# Fitting a nanobody to a Sigma-70 family sigma factor

A phenylalanine juts from a helix of the target, a Sigma-70 family RNA polymerase sigma factor from Rikenellaceae, in a site that mixes hydrophobic and basic side chains. All structures and binding changes described here come from computer prediction rather than laboratory measurement.

Target sequence: MQVSFLWERFKKGDAAAFETLYNNHIDELLRYGSRFTRDTTLIEDCIHDLFVRLYERRDSLNSPNSLKAYLLTSLRREILLNIKRQNVPQKDISQSEFILDIDIEQAIIRSELKQEQLEQVQQVIDSLSDRQREVIFLSFYNGLSNDEISQILGINNQSVRNLLSQGLKRMRSETQLPSLLLITTLSKFI

Starting nanobody: QVQLVETGGGLVQPGGSLKLSCAASGSSPRILAMGWYRQAPGKQRELVATMLQDFFEISEDSVKGRFTISRDNAKNTVYLQMNSLKPEDTAVYYCNAVLVYNPAEEYWGQGTQVTVSS

Co-folded model of the target and the binder:
């Protein structure tokens, strides 16, 4: 079902359309939220609050150019606010780190890569900045354009391109993987 | 499903030029990367050049300065301008596309022969 058709029915109060919007996006939202925190209850609460707010305000909302980017922007804000609120007495700066992990077990099962190669890629990923890891995740897992990522992160398009380029160049230079294998590993296992 | 249709191969003399073209059809999913690989007789398939999105190029050192990759994302088409061709560039050239989904999918064209004959 196309997003624009589904969105218009949702705005008219169609409960089946709302459920379909939720079901179409819930797995992606859960995966993105898990990159900020392992507190699954917090993630689920933020997602539910997001959809309640979306439903309550449906009459006044314009159709977004990208529903996916709108939902991710909203979730990102909610999760970061809740992490900051919970961690104010602690050093909040380090606790908003973005987690980017390769599913090494699945990559070993489903590819010709060895554990040592995957651990090397993961070590390089761990050395990247939080912003670099987030841009890579949004580009490779979520398939967002640089304009959509710019909207989610609140930075300009050139900054998104620079972060992506810097991260990818570093992974190419510091791993022993052929470029195709690196691209497909990121696309399939993060 | 995505299908990749390659054109532009052929026979050229050393120093000549060719432009390869590859169009992706049936693609409503976003294509993360489009590019070119080649396989010479008796060798493994190797990357020639690929472009992630519309800007980030990865290319083999031996073709830098001679080959230029470009994409027209509106047409889902990738091009490879090959200049100053050498006999060692003789190979079957394959178009490759990586789509962004979970799980991601990779597609290959049927290949087009490039022969650089002295």
């Amino acid at each position: 079902m196309q997003v624009s058709f589904l969105w218009e029915r949702f705005k008219k109060g169609d409960a089946a359309a709302f459920e379909t919007l939720y079901n179409n996006h819930i797995d992606e939202l859960l995966r993105y939220g898990s990159r900020f925190t392992r507190d699954t209850t917090l993630i689920e609460d933020c997602i539910h609050d997001l959809f309640v707010r979306l439903y309550e305000r449906r009459d006044s909302l314009n159709s977004p150019n990208s529903l996916k980017a709108y939902l991710l922007t909203s979730l990102r804000r909610e999760i970061l606010l809740n992490i900051k609120r919970q961690n104010v007495p602690q050093k909040d700066i380090s606790q908003s780190e973005f987690i980017l992990d390769i599913d090494i077990e699945q990559a070993i099962i489903r590819s010709e890569l060895k554990q040592e190669q995957l651990e090397q890629v993961q070590q390089v990923i761990d050395s990247l900045s939080d912003r670099q890891r987030e841009v890579i995740f949004l580009s490779f897992y979520n398939g967002l354009s640089n304009d959509e990522i710019s909207q989610i992160l609140g930075i300009n398009n050139q900054s998104v391109r620079n972060l992506l380029s810097q991260g990818l160049k570093r992974m190419r230079s510091e791993t022993q993987l052929p470029s195709l294998l690196l691209i497909t590993t990121l696309s399939k296992f993060i | 499903q995505v299908q990749l249709v390659e054109t532009g191969g052929g026979l050229v003399q050393p120093g000549g030029s060719l432009k390869l073209s590859c169009a992706a059809s049936g693609s409503s999913p976003r294509i993360l990367a489009m590019g070119w690989y080649r396989q010479a007789p008796g060798k493994q398939r190797e990357l020639v050049a690929t472009m992630l999105q519309d800007f980030f190029e990865i290319s083999e050192d031996s073709v830098k300065g001679r080959f230029t990759i470009s994409r027209d994302n509106a047409k889902n088409t990738v091009y490879l301008q090959m200049n100053s061709l050498k006999p060692e560039d003789t190979a079957v050239y394959y178009c490759n596309a990586v789509l962004v989904y979970n799980p991601a999918e990779e597609y290959w064209g049927q290949g087009t022969q490039v022969t650089v004959s002295s």

Each mutant is compared with its parent, the best design so far.

## Around the CDR loops

Binder D54, in CDR2, grazes target R161, while P103, in CDR3, has no stable contact. Do D54L and P103W disrupt association? Yes, predicted association is severely disrupted, and no reliable binding arrangement emerges. The sparse original contacts do not explain so large a loss.

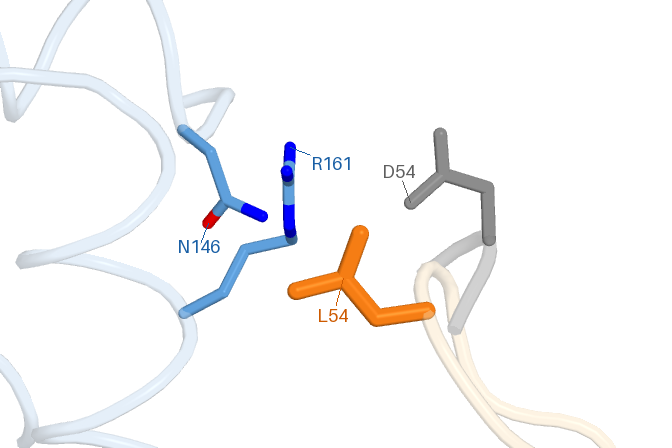
D54L near target N146 and R161, with the old side chain in gray, the new one in orange and target residues in blue. Throughout, dashed lines are the polar contacts of just the one model drawn; the text goes by what most predictions agree on, which may be fewer bonds.

Binder I58 rests against target R172, S179 and I183, and binder A104 against S187 and K188. Does the I58L, A104N mutant show enhanced affinity over the parent? No, predicted affinity is comparable, so the parent stays. Leucine keeps R172 and I183, while asparagine trades alanine's packing for a hydrogen bond to target R110, perhaps an even exchange.

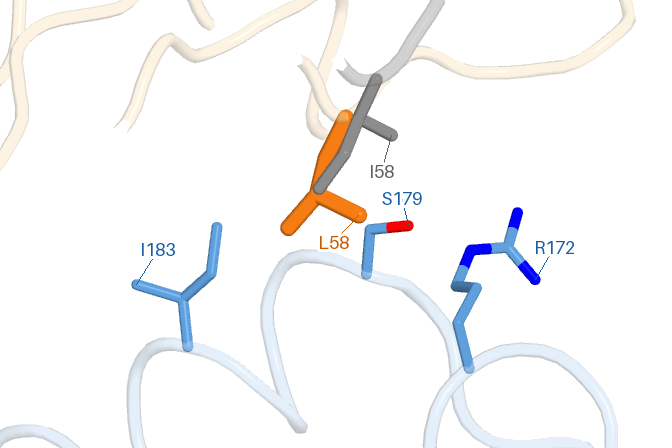
I58L beside target R172, S179 and I183.

Binder L52 leans on target F140, and binder V100 on G143. Is L52E with V100Q beneficial, detrimental or neutral? Strongly detrimental, by prediction, with no convincing complex. Both substitutions make hydrophobic contacts polar, and a carboxylate against an aromatic face could be costly, but their effects cannot be separated.

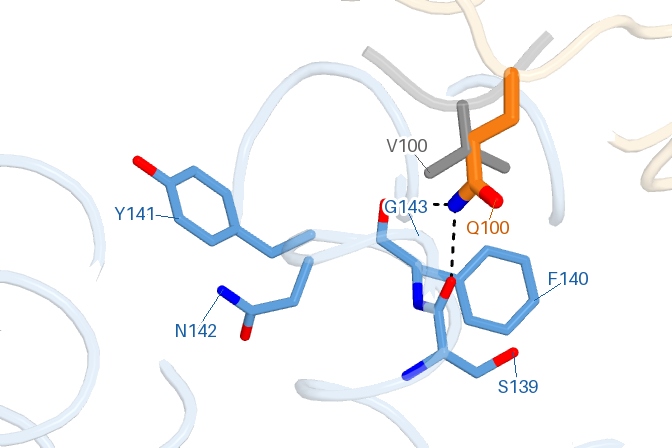
V100Q beside the target stretch from S139 to G143.

The ring of binder F55 lies against target R161 and L164. Suppose F55D is swapped in: is that an upgrade? No, it is a predicted downgrade. Aspartate forms a salt bridge with R161 but leaves L164, while binder Q53 loses its hydrogen bond to target N146 and binder F56 loses K169. Hydrophobic coverage seems worth more here than a charge pair.

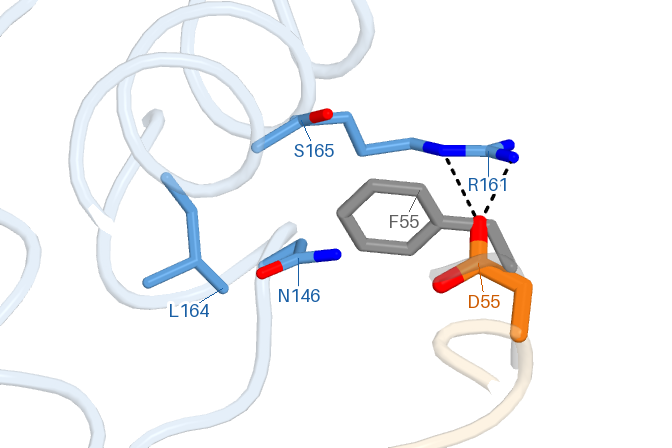
F55D among target N146, R161, L164 and S165.

Binder Q53 hydrogen-bonds to target N146, and binder F56 covers S165, L168 and K169. Could Q53N with F56D weaken the interaction? Unlikely; it is expected to stay similar, and the parent is kept. Both new side chains only brush the target, and binder F55 loses L164. New packing may compensate: binder L32 and A33 reach target I183, and binder L47 reaches P178.

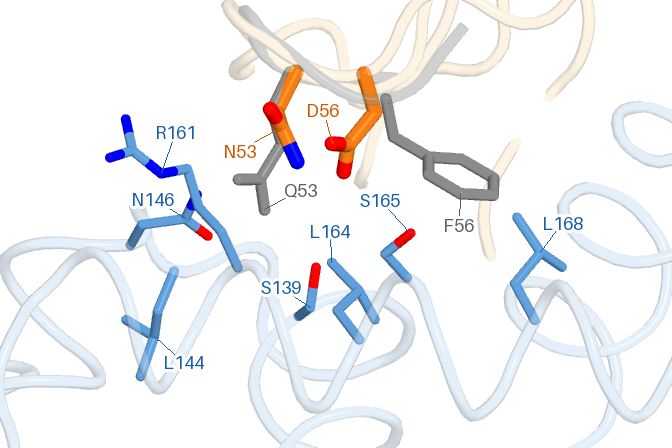
Q53N and F56D with nearby target residues, including N146, R161, S165 and L168.

Does Q53N strengthen binding when paired with F55Q, changing both the partner of target N146 and the ring against R161 and L164? No, predicted binding gets much weaker, and the nanobody has no dependable placement. Since Q53N is tolerated alongside F56D, suspicion falls on the polar residue at 55, though this mutant does not isolate it.

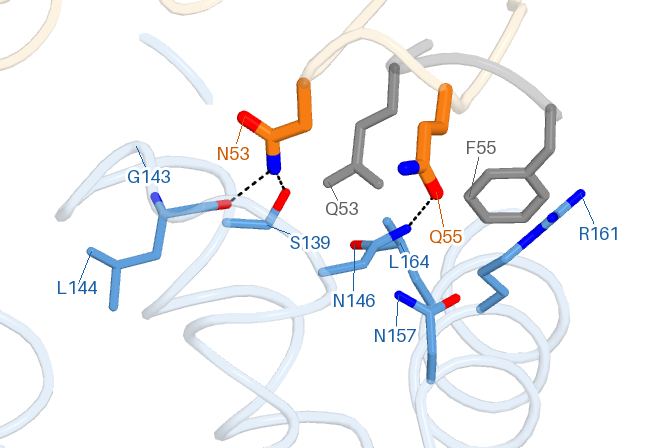
Q53N and F55Q near target S139, N146, R161 and L164.

In CDR1, binder R30 contacts target G143 and L144, hydrogen-bonds to the G143 backbone and forms a salt bridge with E148. Binder A104 meets target S187 and K188. Do R30S and A104Q disrupt association? Yes, modelled association is disrupted, leaving the geometry uncertain. Serine is probably too short to replace arginine's contacts, but the bulkier glutamine may also matter.

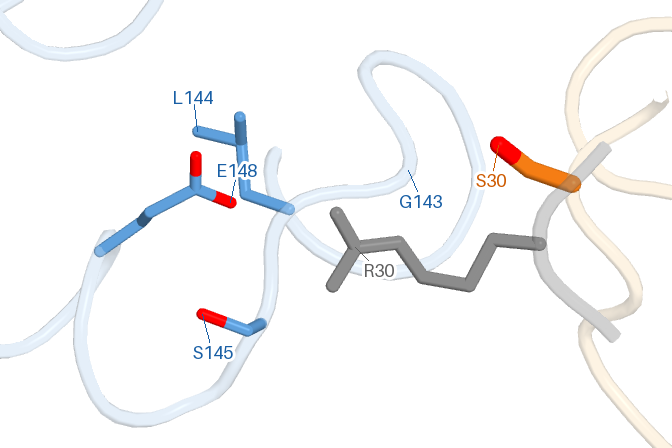
R30S beside target G143, L144, S145 and E148.

Binder L52 sits against target F140, and binder F55 against R161 and L164. Does the L52Y, F55Y mutant show enhanced affinity? No, computed affinity is greatly diminished, with no trustworthy arrangement to inspect. Extra bulk at 52 or a hydroxyl forced into either hydrophobic contact could be responsible.

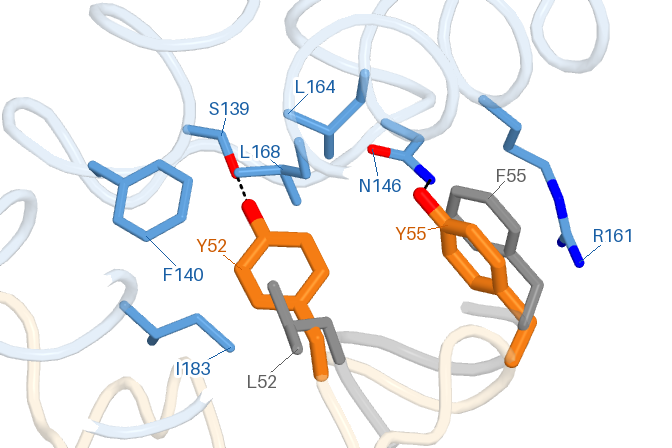
L52Y and F55Y near target F140, R161, L164, L168 and I183.

## The edge around target Y141 and G143

Binder Y101 skims target S187, while binder N102 lies against Y141 and hydrogen-bonds to it. Which describes Y101G with N102P: beneficial, detrimental or neutral? Beneficial, in the prediction, and this mutant becomes the parent. Glycine only grazes Y141 and proline has no steady partner, so contacts do not explain the gain. A flexible glycine beside a constrained proline may favor a suitable CDR3 turn.

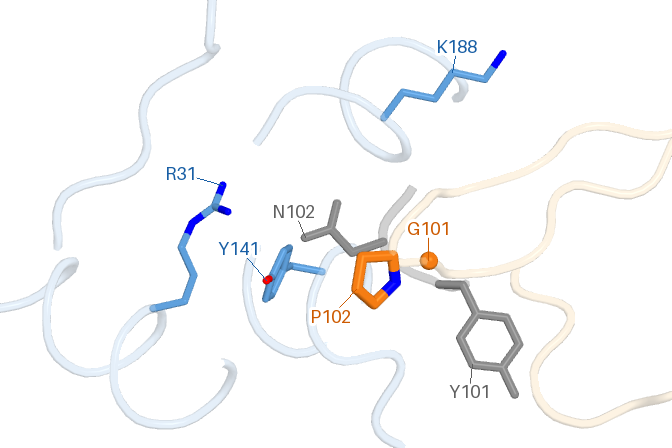
Y101G and N102P with target R31, Y141 and K188.

In this parent, binder R30 still engages target G143 and E148, but also lies near the like-charged target K68. Would swapping in R30F be an upgrade? No, predicted binding is more of a wash, and arginine stays. Phenylalanine merely brushes G143. Relief from repulsion may offset the lost hydrogen bond and salt bridge.

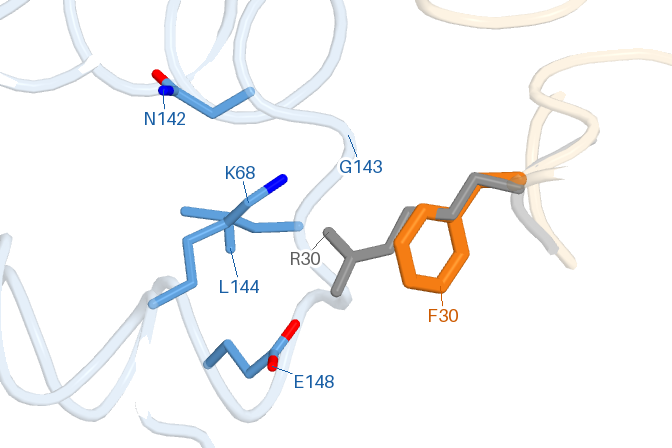
R30F near target K68, G143, L144 and E148.

## CDR2 against the helix bearing target L164

Binder T50 lightly touches target I183, and binder F55 rests on R161 and L164. Could T50S with F55L weaken the interaction? Unlikely; it is predicted to stay similar, and neither substitution is carried forward. Leucine keeps both of the ring's partners, suggesting that aromaticity is dispensable there, and serine meets target L180. Elsewhere in the binder, L32 and L47 gain packing while Q53, F56 and A104 lose contacts.

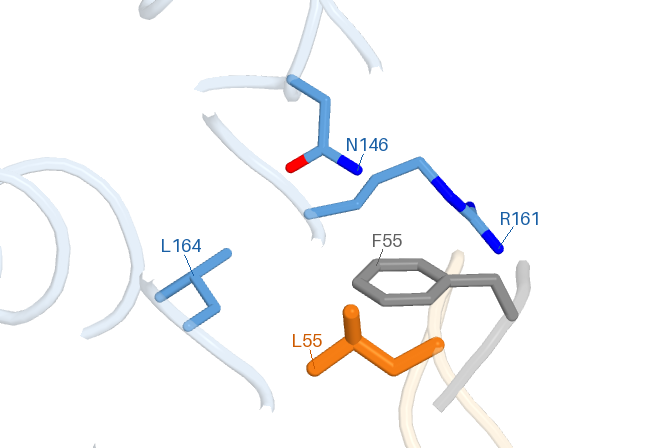
F55L beside target N146, R161 and L164.

Binder F56 spans target S165, L168 and K169. Does F56R strengthen binding? No, modelled binding gets weaker. Arginine hydrogen-bonds to S165, but the nanobody shifts. Despite new contacts elsewhere, binder L52, Q53 and F55 lose their interactions with target F140, N146 and R161, respectively. Because aspartate is tolerated at 56 alongside Q53N, a long cation facing this basic helix is a likelier problem than the missing ring.

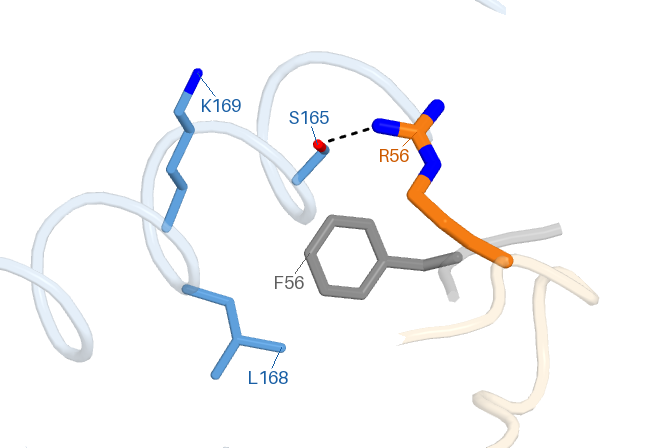
F56R against target S165, L168 and K169.

## From target F140 to the helix bearing I183

Binder V100 contacts target G143, and binder A104 contacts S187 and K188. Do V100A and A104G disrupt association? No, predicted association is promoted, and this mutant becomes the parent. Both smaller residues touch the target only lightly, but binder G101 gains a backbone-to-backbone hydrogen bond with target F140, and binder Q53 bonds to the L144 backbone. Together, the trimmed side chains may let the main chain settle closer.

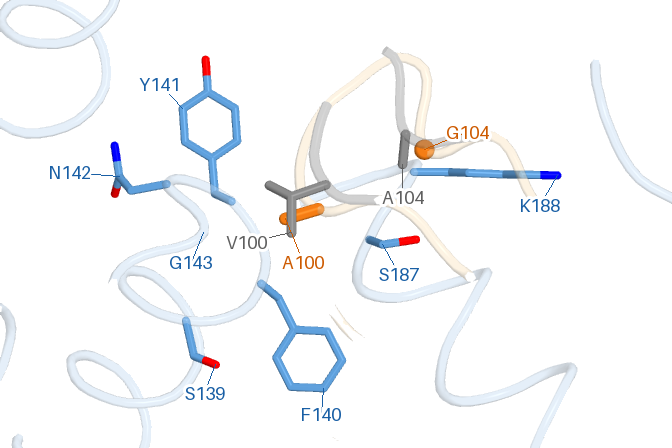
V100A and A104G with target S139 through G143, S187 and K188.

Binder L99 grazes target S187, and binder G104 grazes S187 and K188. Does the L99Q, G104E mutant show enhanced affinity over the parent? No, predicted affinity is sharply diminished. Glutamine has no stable contact, while glutamate presses against S187 and K188 and forms a salt bridge with target R110. The backbone bond to F140 disappears, as does the packing of binder I58 on R172 and binder V98 on T184. Either substitution might unseat the loop.

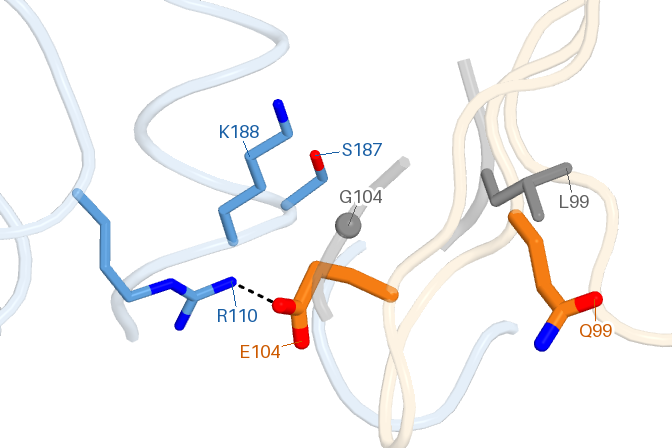
G104E and L99Q near target R110, S187 and K188.

Binder L52 now nestles among target F140, L168 and I183. Is L52A beneficial, detrimental or neutral? Detrimental to predicted binding. Alanine keeps only a glancing contact with I183, and binder Q53, I58 and W108 lose interactions, although L47 gains packing. A methyl group is probably too small to fill this hydrophobic space.

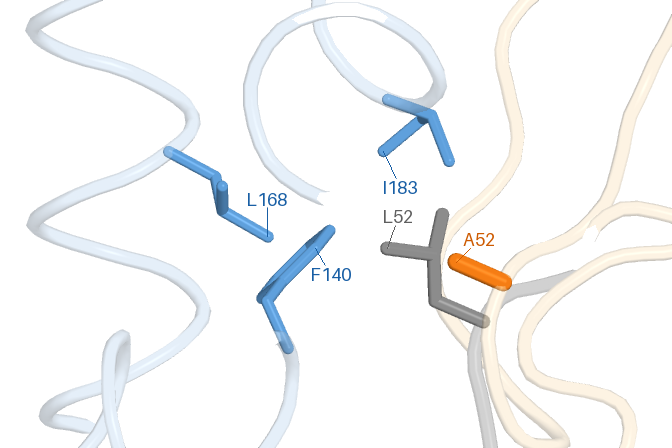
L52A among target F140, L168 and I183.

Binder I58 lies against target R172 and S179. Suppose I58E is introduced: is that an upgrade? Yes, a predicted upgrade, and it is kept. Glutamate still lies along R172, adding a salt bridge to it and a hydrogen bond to S179. Binder L32, A33 and L47 gain packing, while R30, Q53 and W108 give up contacts. The charge probably suits this position because it adds polar bonds while retaining both partners.

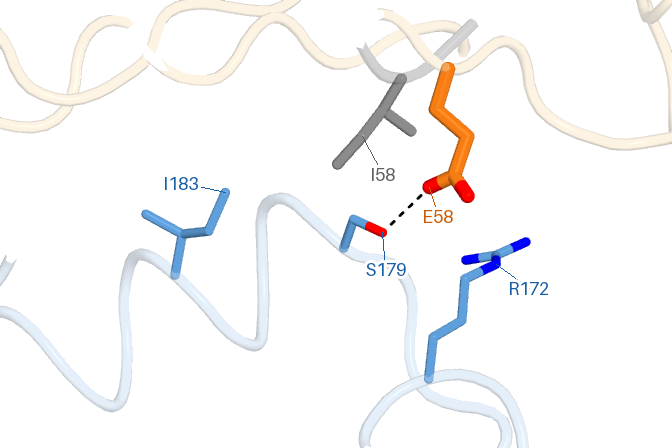
I58E beside target R172, S179 and I183.

## The whole interface

The best design carries I58E, V100A, Y101G, N102P and A104G. It is predicted to bind far better than the starting nanobody, through a confidently modelled interface.

Final sequence: QVQLVETGGGLVQPGGSLKLSCAASGSSPRILAMGWYRQAPGKQRELVATMLQDFFEESEDSVKGRFTISRDNAKNTVYLQMNSLKPEDTAVYYCNAVLAGPPGEEYWGQGTQVTVSS

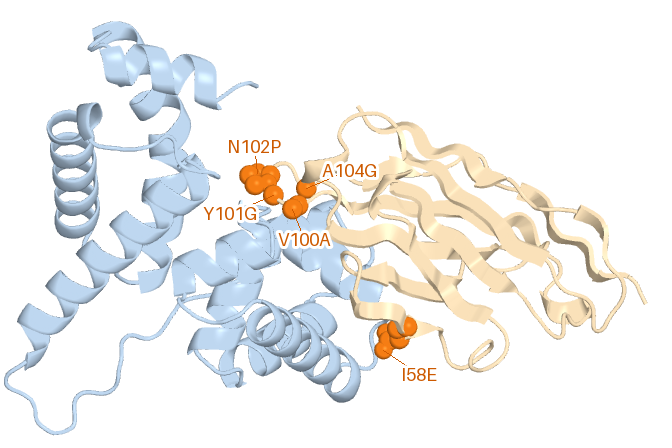
The final complex, with the target in pale blue, the binder in pale orange and side chains that differ from the start as orange spheres.

What does this target want from a binder? The predictions favor a hydrophobic center, with binder L32 and L52 on target F140 and I183, and framework Y37 and L47 on target L180. Leucine fares best of the residues tried at 52, and position 55 suits phenylalanine or leucine against target R161 and L164.

Around that center, they favor glutamate at 58, facing target R172 and S179, and a compact CDR3, with small residues at 100, 101 and 104 and proline at 102, whose backbone hydrogen-bonds to target F140 and Y141.

They argue against alanine at 52, aspartate at 55 and arginine at 56. Paired substitutions also cast doubt on charge or extra bulk at 52 and long polar side chains at 104. A new salt bridge alone is not enough: mutants that gain one to target R161 or R110 while losing surrounding contacts are predicted to bind more weakly.